# Reading a minibinder's interface with a Frankia HIT family protein

The starting design is a 65-residue minibinder that lays two helices against its target, a HIT family protein from Frankia.

Target sequence: MDPKTRQCIFCAIVAGAAPAWIIDQDDWTVSFLDISPAAPGHTLVVPRTHADDLWSISSEDAQKVMAAAHRVAGRLRDRLRPDGLSLTQANRAAAGQEVFHLHVHLVPRYVGDQVRRAGSAVQAGPEELAATWESLRSPADS

Starting binder: MPSDSEIEEFLDTLRKLLEILLDLLEEYKEAKDEGDPEEVEEALNEMIYVIKYMISHIREWEARQ

A model of the two together, with the target as the first chain:
Amino acid sequence: MDPKTRQCIFCAIVAGAAPAWIIDQDDWTVSFLDISPAAPGHTLVVPRTHADDLWSISSEDAQKVMAAAHRVAGRLRDRLRPDGLSLTQANRAAAGQEVFHLHVHLVPRYVGDQVRRAGSAVQAGPEELAATWESLRSPADS
Amino acid sequence: MPSDSEIEEFLDTLRKLLEILLDLLEEYKEAKDEGDPEEVEEALNEMIYVIKYMISHIREWEARQ
Repeated sequence: MDPKTRQCIFCAIVAGAAPAWIIDQDDWTVSFLDISPAAPGHTLVVPRTHADDLWSISSEDAQKVMAAAHRVAGRLRDRLRPDGLSLTQANRAAAGQEVFHLHVHLVPRYVGDQVRRAGSAVQAGPEELAATWESLRSPADS
Repeated sequence: MPSDSEIEEFLDTLRKLLEILLDLLEEYKEAKDEGDPEEVEEALNEMIYVIKYMISHIREWEARQ
């Protein structure tokens, strides 16, 4: 698929053509809430430039994604105070990748939780997402 | 009452999401024709994700009414 026919949902979010609960962004990345979160605060960190997976992303963009993941992880810790945090990234369907624009999952974890994969997660309602977004947003991102 | 520009923004976003979904439908058909079960599963999962975004967008609009 060439750049002018790119029809990825995450590309649309990055371009502002589709809505998202964005909690962080910089010149190279956008971070937004998963709408079917495995846990409250489940966040996706994506590069602005489309790359399908870890095998296709440039080294430079991969470094920018990880820097953003590190920054967002700190905000999740400070604002939600989870007991732990999972960081995962899947490449292709065999590993569980569901959207083919590289994304790093940051999933807050709590002792005793029963975190499930995205395919079995219940879609969160707009009130739940708005409340989570308000707790995690940065005034600088407005 | 939402303004005409707010209505157009809501509809434009929904149209964009629909375009993405239609492209995925074609990707699904191509994967089925090629007999590639991994690509079939990938297209189906991505279709589901886009549909969830469409539902989220409509519910957000509904809540603003």

On the binder's first helix, T13 meets target P19, while I20 and D23 lie against target Q7. The second helix supplies most of the interface. Its E42, N45 and E46 touch target loop residues F100, E98 and V99, respectively, and Y49, V50 and Y53 cover a hydrophobic patch that includes target I9, F10, I13 and I35. Farther along, binder K52, H57, R59 and E60 reach target Q123, P19, P126 and W21, in that order.

All structures and effects described here come from computer prediction, not measurement. Each mutant carries substitutions in the binder and is compared with the reference, the best design up to that point.

## Mutant 1

What does E42→I/E46→F do to the starting design?

Computed binding goes down. The two glutamates lie against target F100 and V99, so hydrophobic replacements might seem natural partners. The mutant cannot be placed reliably, however, and neither substitution can be singled out.

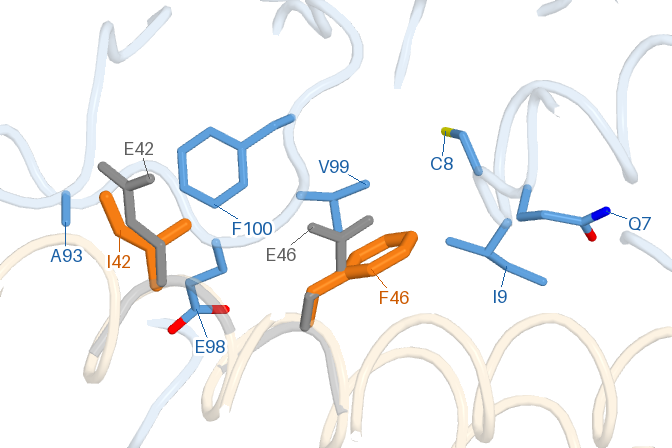
E42→I/E46→F, overlaid on the earlier pose near target V99 and F100, with old side chains in gray, new ones in orange and target residues in blue. Only one of the repeated predictions is pictured each time, with dashes for its possible hydrogen bonds; the text counts only contacts that most of the models share.

## Mutant 2

How does I20→S/E42→W fare?

Computed binding holds about level. Serine trades isoleucine's packing against target Q7 for a hydrogen bond, while W42 keeps target F100 and also reaches R6. Other binder residues add contacts, but Y49 loses target F10, so gains and losses may cancel.

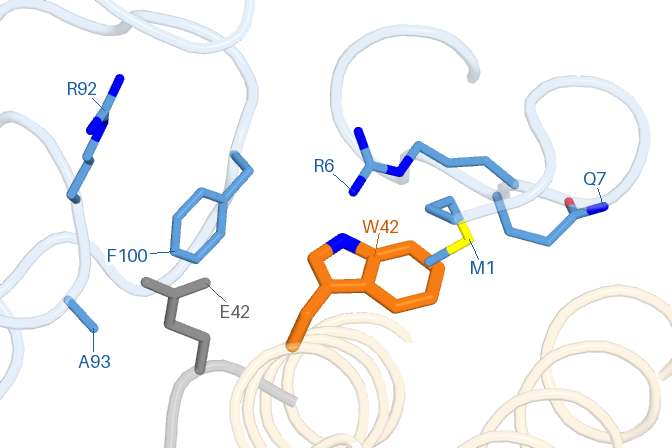
E42→W beside target R6, Q7 and F100.

## Mutant 3

What follows from K52→Q/R59→A on the second helix?

There is little change in computed binding. Position 52 hydrogen-bonds to target Q123 through its own backbone, which glutamine does as well as lysine. Alanine gives up most of arginine's contact with target P126, suggesting that this contact contributes little.

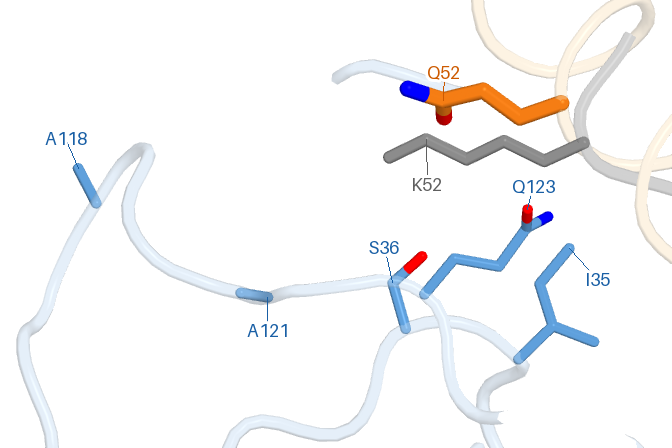
K52→Q near target I35, S36 and Q123.

## Mutant 4

What happens with two acidic substitutions, K52→E/I55→D?

Computed binding stays much the same. The backbone bond to target Q123 survives the charge reversal at 52, and D55 only grazes Q123, as the isoleucine does. This edge of the interface appears tolerant of charge.

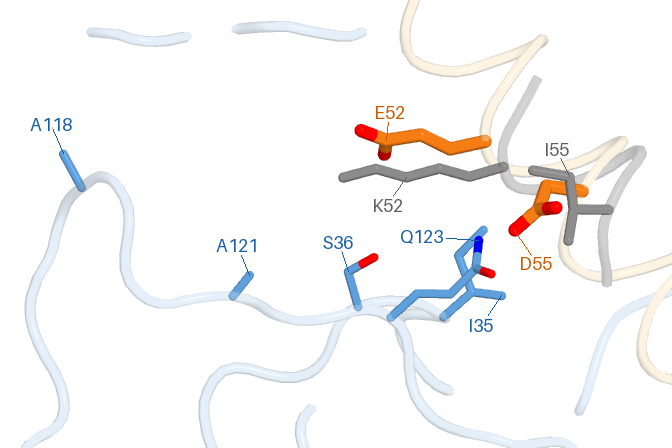
K52→E/I55→D near target A121 and Q123.

## Mutant 5

What is the effect of I20→Y/V50→Y?

Computed binding falls. In the reference, I20 rests against target Q7 and V50 against target I9. Two bulky rings may crowd this stretch, though the mutant's pose is too uncertain to show it.

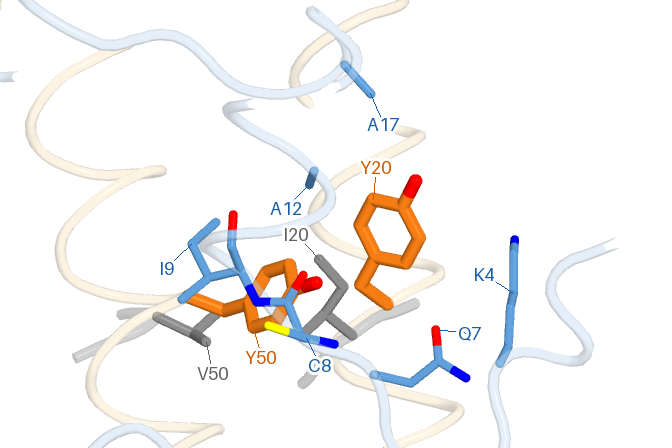
I20→Y/V50→Y around target Q7, C8 and I9.

## Mutant 6

How does the design respond to I20→H/S56→H?

Computed binding drops. One histidine replaces the isoleucine against target Q7, and the other a serine that skims target I35 and Q123. No dependable pose emerges. Like mutant 5, this one has a ring at 20, a possible poor fit, but each also carries a second substitution.

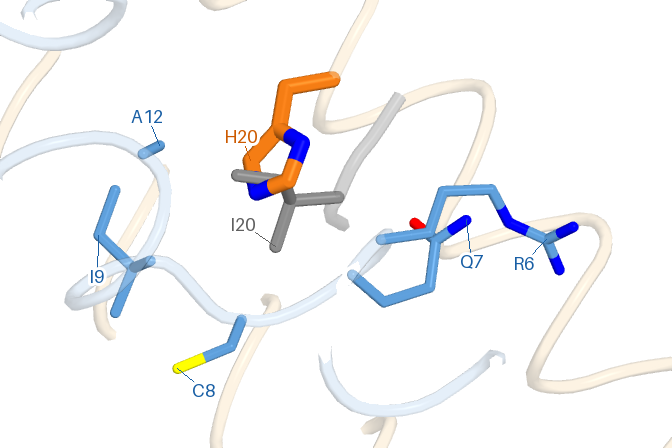
I20→H beside target Q7, C8 and I9.

## Mutant 7

What comes of Y49→H/Y53→K?

Computed binding goes down. In the reference, Y49 covers target F10 and V99, and Y53 covers target I9, I13 and I35. Histidine and charged lysine are plausibly poorer partners for this nonpolar surface, although the mutant's placement is unresolved.

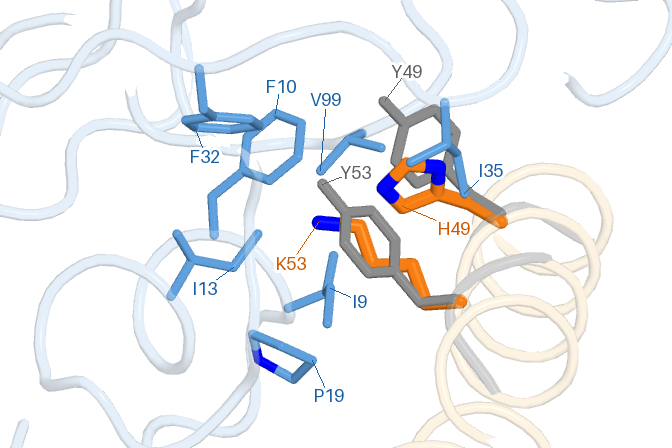
Y49→H/Y53→K, overlaid on the earlier pose near target I9, F10, I13, I35 and V99.

## Mutant 8

Where does E38→Y/Y53→W leave the design?

Computed binding is roughly unchanged. E38 only brushes target R92, and tryptophan keeps a large aromatic surface at 53 that could cover target I9, I13 and I35. The pose is uncertain, so this is weak evidence that tryptophan fits.

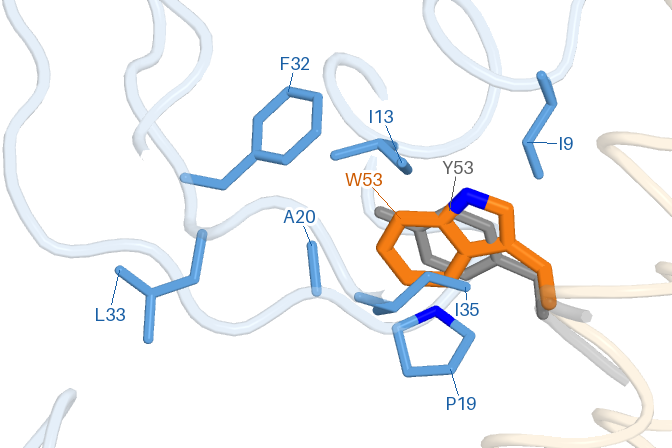
Y53→W among target I9, I13, P19 and I35.

## Mutant 9

What does E42→W/K52→L bring?

Computed binding hardly moves. W42 retains target F100 and adds Q7, and L52 preserves the backbone bond to target Q123. As in mutant 2, the binder gains contacts elsewhere while Y49 loses target F10. Extra contacts need not add up to a better prediction.

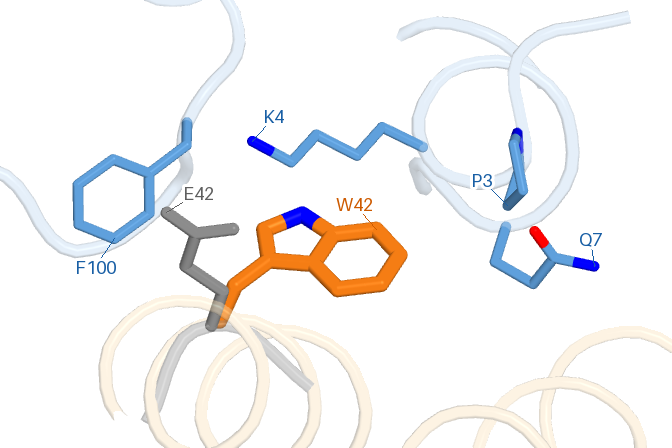
E42→W near target Q7 and F100, with the old binder overlaid on the new pose.

## Mutant 10

How does I20→M/K52→R compare?

Computed binding goes up, and this mutant becomes the reference. Where isoleucine meets only target Q7, methionine also reaches C8, I9 and A12. Its flexible, unbranched chain may follow this surface better than a rigid ring. R52 keeps the backbone bond to target Q123. Binder L24 gains target Q7 and Y49 hydrogen-bonds to target E98, while Y49 and V50 lose target F10 and I9, respectively. The two substitutions' shares cannot be separated.

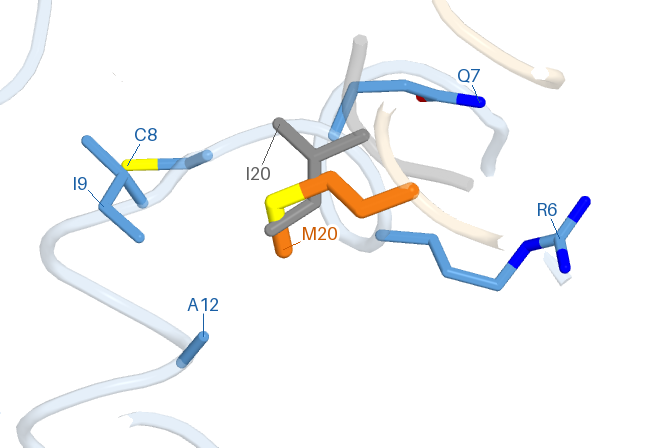
I20→M beside target Q7, C8, I9 and A12.

## Mutant 11

What does Y53→F/R59→L do to the new reference?

Computed binding declines. The tyrosine over target I9, I13 and I35 loses its hydroxyl, and the arginine against target P126 becomes nonpolar. Since mutant 3 tolerates losing that arginine, suspicion leans toward position 53, but there is no trustworthy pose to check.

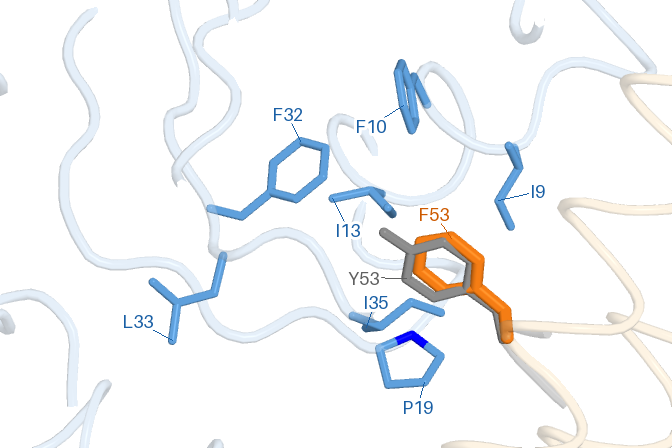
Y53→F among target I9, I13, P19 and I35.

## Mutant 12

What results from K16→F/N45→L?

Computed binding rises, and both substitutions are kept. Lysine only grazes target A17, whereas F16 lies against both A12 and A17. L45 keeps asparagine's contact with target E98 and adds F100. Both probably help by covering nonpolar surface. Binder E41, E46 and Y49 also gain target A93, F100 and I9, respectively, although Y49 loses its hydrogen bond to target E98.

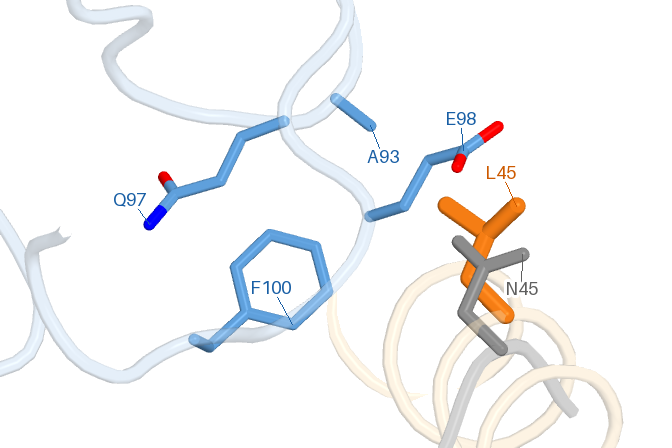
N45→L beside target E98 and F100.

## Mutant 13

How does L24→H/S56→V turn out?

Computed binding remains about where it was, so the reference stands. H24 swaps leucine's packing against target Q7 for a hydrogen bond to that residue's backbone, and V56 sits more closely against target I35 and Q123 than serine does. Binder Y49 and Y53 add contacts, but M20 loses target Q7, which may offset the gains.

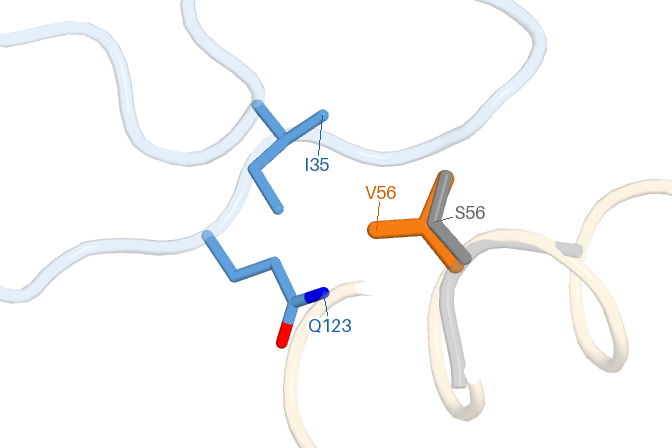
S56→V beside target I35 and Q123.

## Mutant 14

What is the outcome of L45→P/Y53→F?

Computed binding goes down. P45 keeps target E98 but loses F100, and proline tends to distort a helix. A salt bridge that the reference has between binder R52 and target E98 also disappears. F53 retains target I9, I13 and I35 and adds A18 and P19, so its packing does not explain the decline. Proline is a plausible cause, though both mutants with F53 fare worse.

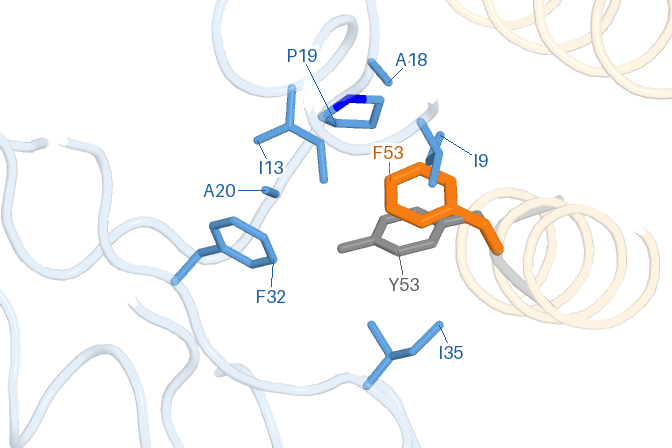
Y53→F among target I9, I13, A18, P19 and I35.

## Mutant 15

What happens with E8→R/E27→S on the first helix?

Computed binding climbs, making this the reference. Glutamate at 27 scarcely reaches target Q7, but the short serine hydrogen-bonds to it. Binder Y49 exchanges target I9 for E98. Position 8 has no stable target contact before or after, so the new bond is the more visible explanation, though an effect of the altered charge cannot be excluded.

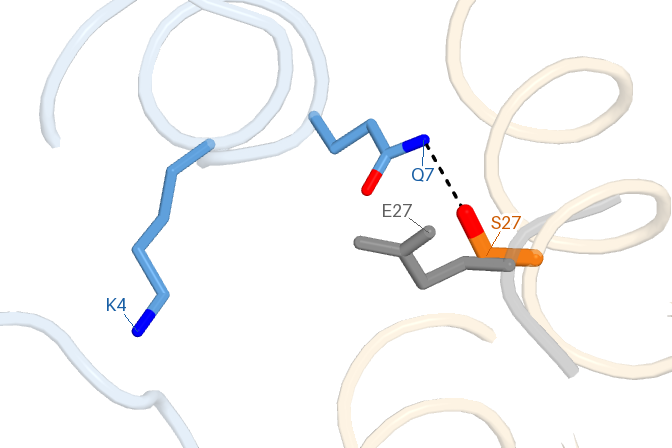
E27→S near target K4 and Q7.

## Mutant 16

What does T13→V/A43→Y change?

Computed binding goes up, and both substitutions are carried forward. Valine keeps threonine's contact with target P19 while replacing a hydroxyl with a methyl, which may suit the nonpolar proline ring. Y43 just brushes target Q7, where alanine has no lasting contact. These small differences do not clearly account for the gain.

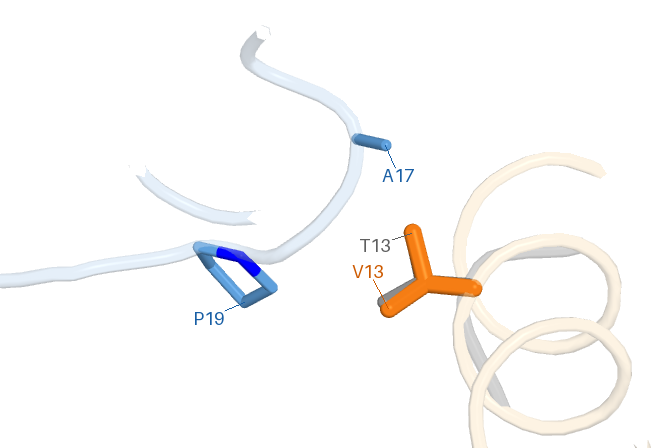
T13→V beside target A17 and P19.

## What this target wants from a binder

Mutant 16 is the best design overall. It carries E8→R/T13→V/K16→F/I20→M/E27→S/A43→Y/N45→L/K52→R, its interface is predicted with confidence, and its computed binding is far above that of the starting design.

Final binder: MPSDSEIREFLDVLRFLLEMLLDLLESYKEAKDEGDPEEVEEYLLEMIYVIRYMISHIREWEARQ

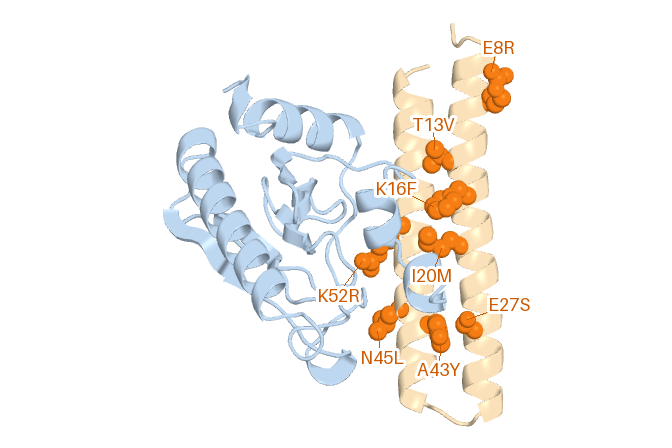
The final complex, with the target in pale blue, the binder in pale orange and side chains that differ from the start as orange spheres.

On the binder's first helix, the predictions favor nonpolar side chains: V13 against target P19, F16 over target A12 and A17, and flexible M20 along target Q7, C8 and I9. Binder D23, L24 and S27 surround target Q7, with S27 hydrogen-bonding to it and D23 forming a salt bridge with target R6.

On the second helix, they favor L45 against target E98 and F100, Y49 over target E98 and V99, and Y53 over target I9, I13 and I35. Polar residues complete the interface: binder E46 hydrogen-bonds to the backbone of target F100, R52 pairs with target E98, and E60 hydrogen-bonds to target W21. Position 52 keeps its backbone bond to target Q123 with every side chain tried, and extra bulk at 42 brings no predicted gain.

The predictions argue against rings at binder position 20, proline at 45, phenylalanine at 53, more polar replacements for the two tyrosines, and making 42 and 46 hydrophobic together. Because every substitution is tested with a partner, these are cautions about combinations more than verdicts on single residues.